The starting design is an antibody Fv set against the addiction module toxin RelE, or possibly one domain of it. All structures and outcomes here are computed, with binding predicted from a model's scoring of the interface rather than measured.

Target: MRVEYDPDFLKQLKKLDVRIRNRFKKVIIIFSKDPNNSVLNNHKLKDEWVGYRSIDVTNDYRAIYEEVKVGNETFAYFSAFGTHEELYSSIN

Starting design: VH: QVQLVQSGSELKKPGASVKVSCKASGYTDDNYRINWVRQAPGQGLEWMGWIHVGEGAPTYAQGFTGRFVFSLDTSVSTAYLQISSLKAEDTAVYYCARKVRLYDPILGQLVWTTVWGQGTTVTVSS VL: DIQMTQSPSTLSASVGDRVTITCRASQSILSYLAWYQQKPGKAPKLLIYKASNLQSGVPSRFSGSGSGTEFTLTISSLQPDDFATYYCQQDYRLRYTFGQGTKLEIK

Predicted starting complex, target first:
């Protein structure tokens, strides 16, 4: 699966502890080879996040992406990174 | 190109219902949202919520969880806003709008524009 | 929902002036803020997306800045066509609320 990143996703990632950043690097290699790998817990989001997907990076950190079509190609576009609370606490 | 064309103006009495349509043209996939925005005469823009086209799932802003219903007819690429038990304060222009996101390979990111319907004036008077 | 507060509500200015409109969010929205221009009887027009990105076809005298909770729209040299109402809109986490608007009038 081809992967692209929103600049704000990268800014969020840069602010995090090197341990979390290194874990994401490992997770994204797994994702690129097989986005359905069970360690990712890759799933569609519901409610206000409908149309997006989540993968696990640590026990608490999640990376949020959407599938983007350009011509005949589909790639993953990562747009949000945060803890479960940070990502979902703004949902009423 | 993506276009949103809304149904014509409506004149209604209090207690009636209205159904505003928003027809999308130009090809799009089913992973997008149609937003509804209200603007009362002389007032600002109010986001009412959206409906996700592929899942049919609506989300409503605070204050719009009662008499306002979003729906879809995907066979004609049309979103609907239904307002029941109309009140004089429902007099407004109602817009549908959609964010159109395109991947720019030079920038390496999604770039955005917003497409707006022309607006539908609903007037509620006795 | 995230509340957006614009300041000022009305701004009087002359052609050639530099004007600044501010928008404050009730919580951090990172850079997920758009600016719209609206003229009477017309749908809003997107000027700025993601806080600072100028929409194609928008004059370079328009600029946006800010992140977190504080954002500004600046018009560096006001033109006659710029007298309109301006709205900020947050689009953080897929809920999209507007500021109350700023009416920019001829002084």
């Amino acid at each position: 699966m081809r992967v692209e990143y929103d600049p704000d996703f990268l800014k969020q990632l840069k602010k995090l502890d090197v341990r979390i950043r290194n874990r994401f690097k490992k997770v994204i290699i797994i994702f690129s080879k097989d986005p359905n790998n069970s360690v990712l817990n890759n799933h569609k989001l519901k409610d206000e996040w409908v149309g997006y997907r989540s993968i696990d990076v640590t026990n608490d950190y999640r990376a949020i992406y959407e599938e983007v079509k350009v011509g005949n190609e589909t790639f993953a576009y990562f747009s949000a990174f945060g803890t479960h609370e940070e990502l979902y606490s703004s949902i009423n | 190109q993506v276009q949103l064309v809304q149904s014509g103006s409506e004149l209604k009495k209090p207690g009636a219902s209205v159904k505003v349509s928003c027809k999308a043209s130009g090809y799009t996939d089913d992973n997008y949202r149609i937003n509804w925005v209200r603007q009362a005469p002389g007032q600002g823009l109010e986001w009412m919520g959206w409906i996700h086209v592929g899942e049919g799932a609506p989300t409503y802003a605070q204050g719009f969880t009662g008499r306002f219903v979003f729906s879809l007819d995907t066979s004609v690429s049309t979103a609907y806003l239904q307002i029941s038990s109309l009140k004089a304060e429902d007099t407004a222009v109602y817009y549908c709008a959609r964010k159109v996101r395109l991947y720019d390979p030079i920038l390496g990111q999604l770039v955005w524009t917003t497409v707006w319907g022309q607006g539908t004036t609903v007037t509620v008077s006795s | 929902d995230i509340q957006m507060t614009q300041s000022p509500s009305t701004l009087s200015a002359s052609v050639g002036d530099r004007v600044t409109i501010t928008c404050r969010a009730s919580q951090s929205i990172l850079s997920y803020l758009a600016w719209y221009q609206q003229k009477p009887g017309k749908a809003p027009k997107l000027l700025i997306y993601k806080a600072s990105n100028l929409q194609s076809g928008v004059p370079s005298r328009f600029s946006g800045s800010g992140s977190g909770t504080e954002f500004t729209l600046t018009i560096s040299s006001l033109q006659p066509d710029d007298f309109a109402t301006y709205y900020c809109q947050q689009d953080y986490r897929l809920r999209y609320t507007f500021g109350q608007g700023t009416k920019l009038e001829i002084k």

Numbering runs sequentially along each chain. Antibody residues and edits are marked VH or VL, and unmarked residues belong to the target.

The Fv surrounds the target loop from Glu48 to Tyr52. VH Asn31 and Arg33 hydrogen-bond to its backbone, VH Trp50 and His52 cover Val50, and VL Arg93, Leu94 and Arg95 meet Glu48, Trp49 and Tyr52. CDR-H3 lies across the strands bearing Glu4, Glu66, Val68, Phe75 and Tyr77, while VL Lys50 pairs with Asp6 and Asp8. Each design is compared with the parent, the best design so far.

VH Arg33, in CDR-H1, rests against Val50 and hydrogen-bonds to its backbone. What does VH R33M do?

Prediction: The design is level with the parent and is not kept. Methionine cannot donate the hydrogen bond and only grazes Val50. New contacts, VH Tyr103 with Val70 and VL Leu94 with Glu48, may offset the loss.

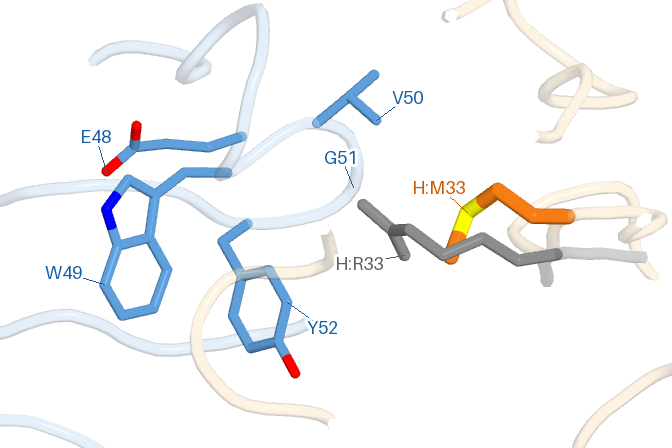
VH R33M beside target residues Glu48 to Tyr52, with the old side chain gray, the new one orange and the target blue. In every panel, a dashed line is a polar contact in that particular model; the description keeps to bonds found in a majority of the models.

VH Leu102, in CDR-H3, has no lasting contact with the target. How does VH L102S fare?

Prediction: It is superior by the score and becomes the parent. Serine stays clear of the target too, but nearby contacts shift. VH Arg101 gains Val68, VH Leu110 gains Glu4, VH Tyr103 trades Glu4 for a hydrogen bond to Arg2, and VH Gln109 leaves Pro7. A small polar residue may let the loop settle differently.

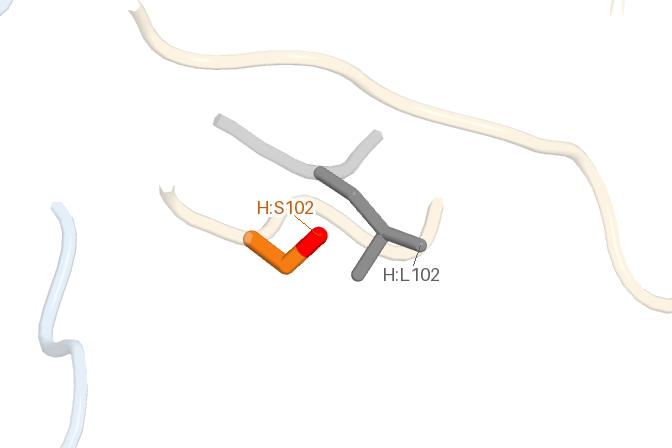
VH L102S, with no target residue near enough to draw.

VH Ala57, in CDR-H2, touches Val50. What follows from the larger side chain of VH A57L?

Prediction: The score hardly moves, and the parent stays. Leucine reaches Asp47 as well as Val50, but the bonds from VH Glu55 to Lys44 and VH Asn31 to Glu67 disappear. Gains and losses probably cancel.

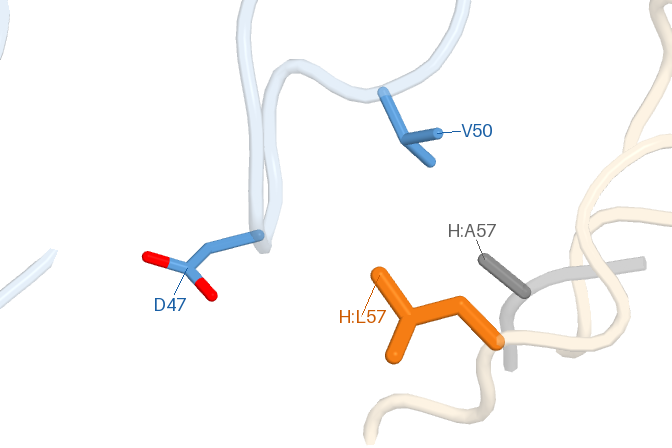
VH A57L with Asp47 and Val50.

VH Asn31 hydrogen-bonds to the backbone of Gly51 and Glu67. VH Arg33 bonds to the Val50 backbone and touches Tyr52, while VL Arg93 lies against Trp49 and bonds to Ser90. What happens with VH N31F, VH R33W and VL R93A together?

Prediction: This design is far inferior by the score and is dropped. The model cannot place it on the target with confidence, so its contacts are unknown. Two bulky rings may crowd the target loop while alanine gives up the Trp49 contact, but no edit can be singled out.

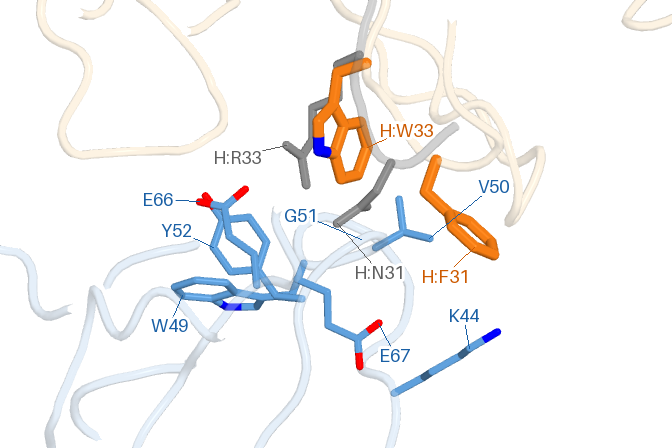
VH R33W and N31F laid onto the parent's pose, near Trp49 to Tyr52, Glu66 and Glu67.

VH Tyr103 bonds to Arg2 and touches Phe75. In CDR-L3, VL Leu94 sits against Trp49 and Tyr52, and VL Arg95 forms a salt bridge with Glu48. Where do VH Y103W, VL L94M and VL R95A leave the design?

Prediction: It ties with the parent, which is retained. Tryptophan spreads over Glu4, Val70 and Phe75, methionine meets Glu48 and Trp49, and alanine makes no stable contact. Either the salt bridge matters little or the new packing compensates.

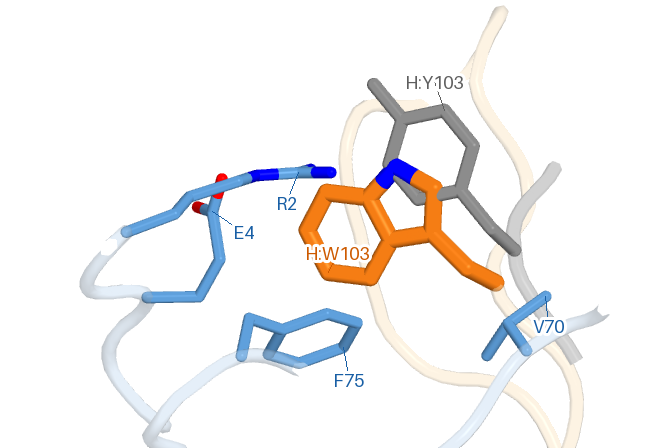
VH Y103W among Arg2, Glu4, Val70 and Phe75.

VL Arg93 lies against Trp49 and hydrogen-bonds to Ser90. How does VL R93K, which keeps the charge, compare?

Prediction: By the score it is inferior, and it is discarded. Lysine bonds to the Glu86 backbone in place of both contacts, and VH Asn31 loses its two backbone bonds. Arginine's flat guanidinium group can lie against a ring while donating hydrogen bonds, so shape probably matters here beyond charge.

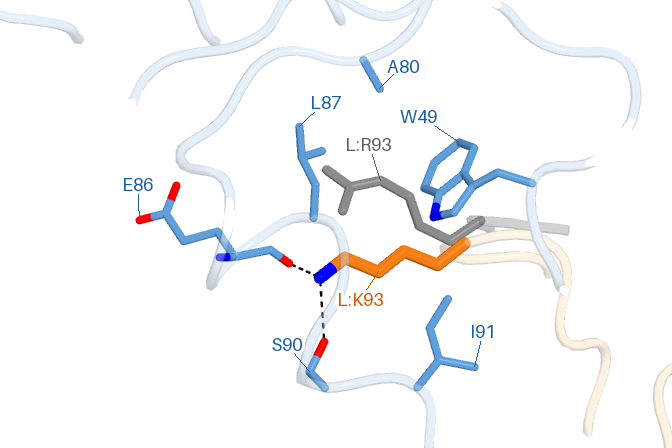
VL R93K near Trp49, Glu86 and Ser90.

VL Leu30, in CDR-L1, touches Asp8 and Gln12. What is the effect of VL L30M?

Prediction: Nothing appreciable changes, so the parent stands. Methionine touches the same residues, suggesting that either nonpolar side chain serves.

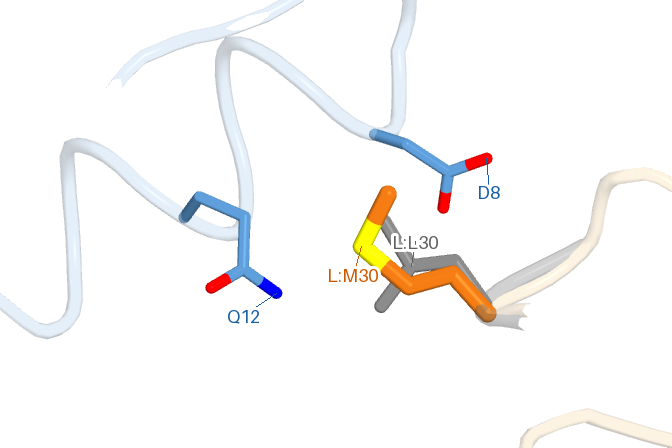
VL L30M with Asp8 and Gln12.

VH Tyr103 hydrogen-bonds to Arg2 and rests on Phe75. What comes of removing its hydroxyl with VH Y103F?

Prediction: The two designs score alike, and tyrosine stays. Phenylalanine keeps the Phe75 contact without the Arg2 bond, which therefore seems to contribute little.

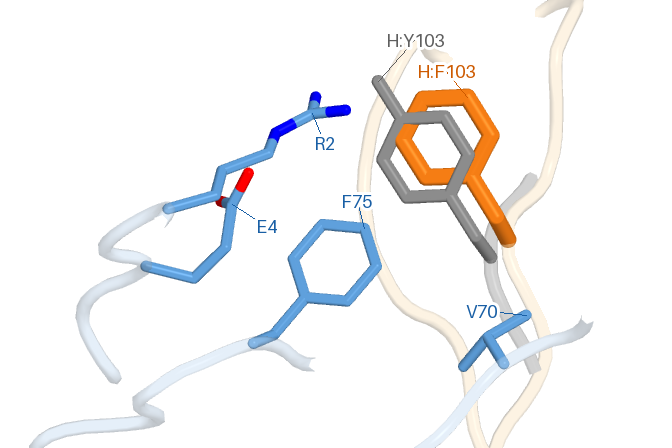
VH Y103F with Arg2, Glu4, Val70 and Phe75.

VL Ser31, in CDR-L1, hydrogen-bonds to Asp8 through both backbone and side chain. How does VL S31N perform?

Prediction: The edit is inferior by the score and is left behind. Asparagine keeps a side-chain bond to Asp8, but the backbone bond goes. Farther away, VH Asn31 loses Glu67 and VH Arg101 loses Val68. The longer side chain may nudge the whole Fv out of position.

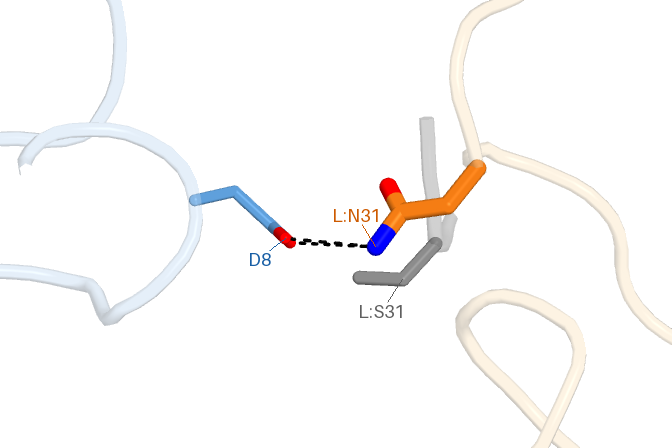
VL S31N beside Asp8.

VH Asn31 bonds to the backbone of Gly51 and Glu67, VH Arg33 bonds to that of Val50 and touches Tyr52, and VH Ala57 touches Val50. What do VH N31S, R33K and A57E do together?

Prediction: The combination is inferior by the score, so the parent remains. Serine and glutamate have no persistent contacts, and lysine merely brushes Glu48 and Val50. Losing these backbone bonds together may be the cost, or glutamate may be repelled by the acidic loop. The edits cannot be separated.

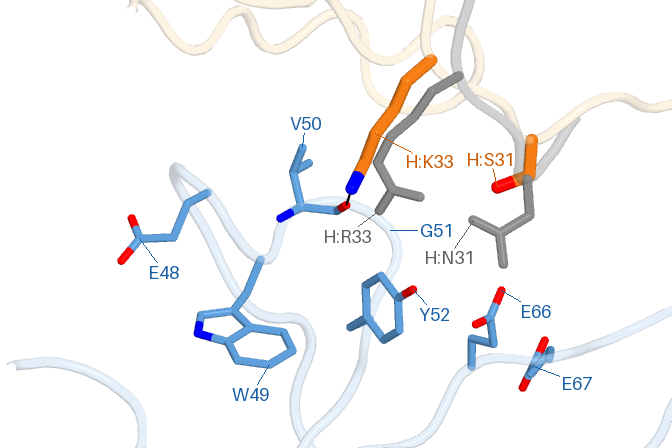
VH R33K and N31S near Glu48 to Tyr52, Glu66 and Glu67.

VH Glu55, in CDR-H2, forms a salt bridge with Lys44 and touches Val50. What does shortening it with VH E55D do?

Prediction: The result is on a par with the parent and is not adopted. Aspartate keeps Val50 but no longer pairs with Lys44, so that bridge appears dispensable.

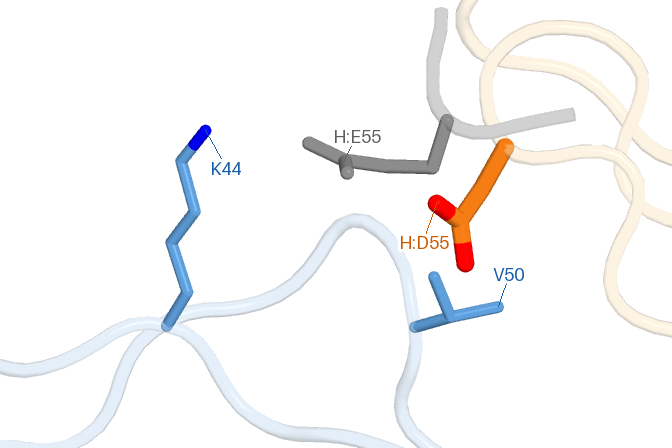
VH E55D with Lys44 and Val50.

VH Arg101, in CDR-H3, forms a salt bridge with Glu66 and touches Val68. How does VH R101Y fare?

Prediction: Tyrosine is superior by the score, and this design becomes the parent. It hydrogen-bonds to Glu66 and lies against Glu66, Val68 and Tyr77. The ring probably covers these partly nonpolar strands better while the hydroxyl still gives the acid a partner.

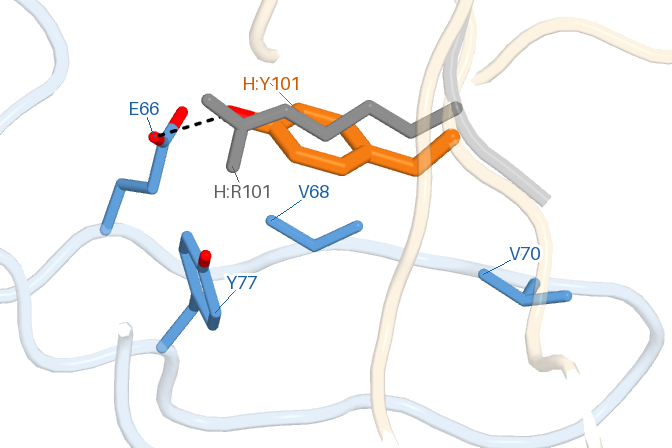
VH R101Y with Glu66, Val68, Val70 and Tyr77.

In this parent, VL Leu30 only skims Gln12. What happens with the aromatic ring of VL L30F?

Prediction: The score is essentially unchanged, and leucine stays. Phenylalanine finds no regular partner. Together with the methionine result, this suggests a peripheral position.

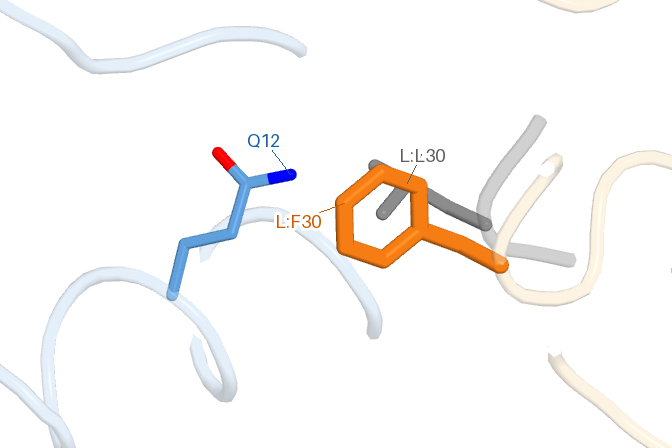
VL L30F near Gln12.

VH Glu55 meets Lys44 and Val50, VH Tyr101 meets Glu66, Val68 and Tyr77, and VL Leu94 meets Trp49 and Tyr52. What follows from VH E55D, VH Y101A and VL L94I?

Prediction: The design scores about the same as the parent, which is kept. Aspartate holds only Val50, isoleucine touches Glu48 and Trp49, and alanine scarcely reaches Val68 and Val70. VH Trp112 now lies against Val68 and Tyr77, perhaps standing in for the missing ring. Covering that patch may matter more than which residue covers it.

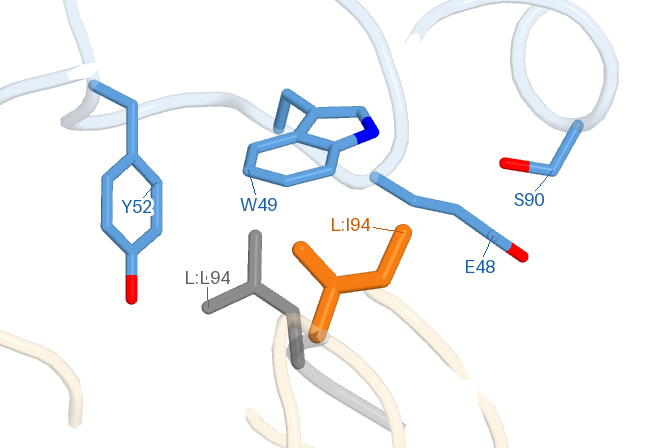
VL L94I with Glu48, Trp49, Tyr52 and Ser90.

VH Tyr103 still bonds to Arg2 and touches Phe75. What is the effect of replacing its ring with an amide in VH Y103Q?

Prediction: There is little difference by the score, and the edit is not retained. Glutamine makes only glancing contact with Arg2, Val70, Glu73 and Phe75. Even the ring seems optional here.

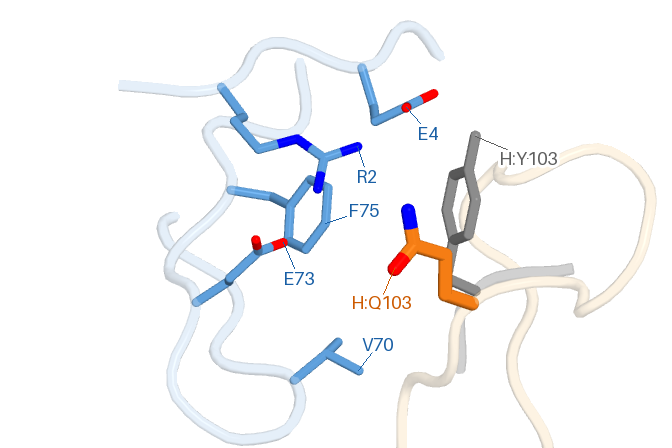
VH Y103Q with Arg2, Val70, Glu73 and Phe75.

VH Ala57 touches Val50. In CDR-H3, VH Gln109 brushes Glu4 and Pro7, and VH Thr114 has no consistent contact. How do VH A57V, Q109R and T114V fare together?

Prediction: This design is superior by the score and replaces the parent. Arginine rests against Pro7, while neither valine keeps a contact. VH Lys99 gains a salt bridge to Glu66, the VH Leu110 backbone bonds to Glu4, and VH Arg33 bonds to the Glu48 backbone. VH Tyr103 lets go of Arg2 and Phe75, and VL Ser31 loses a bond to Asp8. CDR-H3 may be better seated, but no single edit can take the credit.

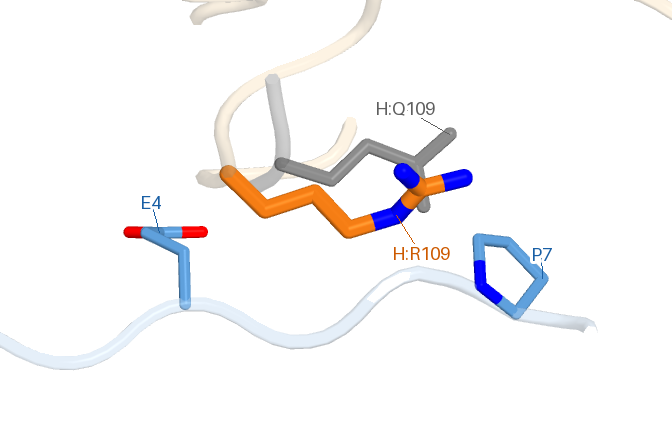
VH Q109R with Glu4 and Pro7.

That design is the best overall and is far superior to the start by the score, with a confidently predicted interface. It carries VH A57V, R101Y, L102S, Q109R and T114V, and VL is unchanged.

Final design: VH: QVQLVQSGSELKKPGASVKVSCKASGYTDDNYRINWVRQAPGQGLEWMGWIHVGEGVPTYAQGFTGRFVFSLDTSVSTAYLQISSLKAEDTAVYYCARKVYSYDPILGRLVWTVVWGQGTTVTVSS VL: DIQMTQSPSTLSASVGDRVTITCRASQSILSYLAWYQQKPGKAPKLLIYKASNLQSGVPSRFSGSGSGTEFTLTISSLQPDDFATYYCQQDYRLRYTFGQGTKLEIK

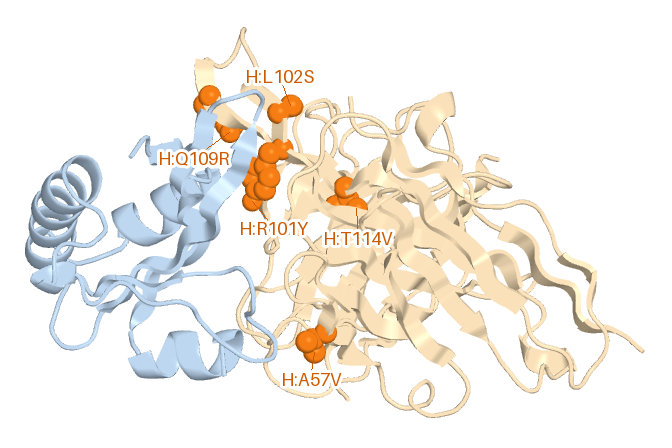
The final complex, with the target pale blue, the binder pale orange and the side chains that differ from the start as orange spheres.

The predictions favor a binder that grips the Glu48 to Tyr52 loop and covers the neighbouring strands. At the loop, they favor hydrogen-bond donors to the backbone at VH Asn31 and Arg33, though methionine alone is tolerated at the latter. Nonpolar cover comes from VH Trp50 over Val50 and VL Leu94 against Trp49. On the strands, they favor aromatic and aliphatic side chains over Val68, Val70, Phe75 and Tyr77, supplied by VH Tyr101, Leu110 and Trp112, with polar partners for Glu66. Behind these contacts, serine is preferred to leucine at VH 102.

Around Asp6 and Asp8, the favored design offers donors and positive charge through VL Tyr49, Lys50 and Asn53, and it keeps arginine at VL 93 beside Ser89 and Ser90. VH 55, VH 103 and VL 30 tolerate the edits tried without gaining from them. The predictions argue against lysine at VL 93 and asparagine at VL 31 and, less certainly, against replacing VH Asn31 and Arg33 together.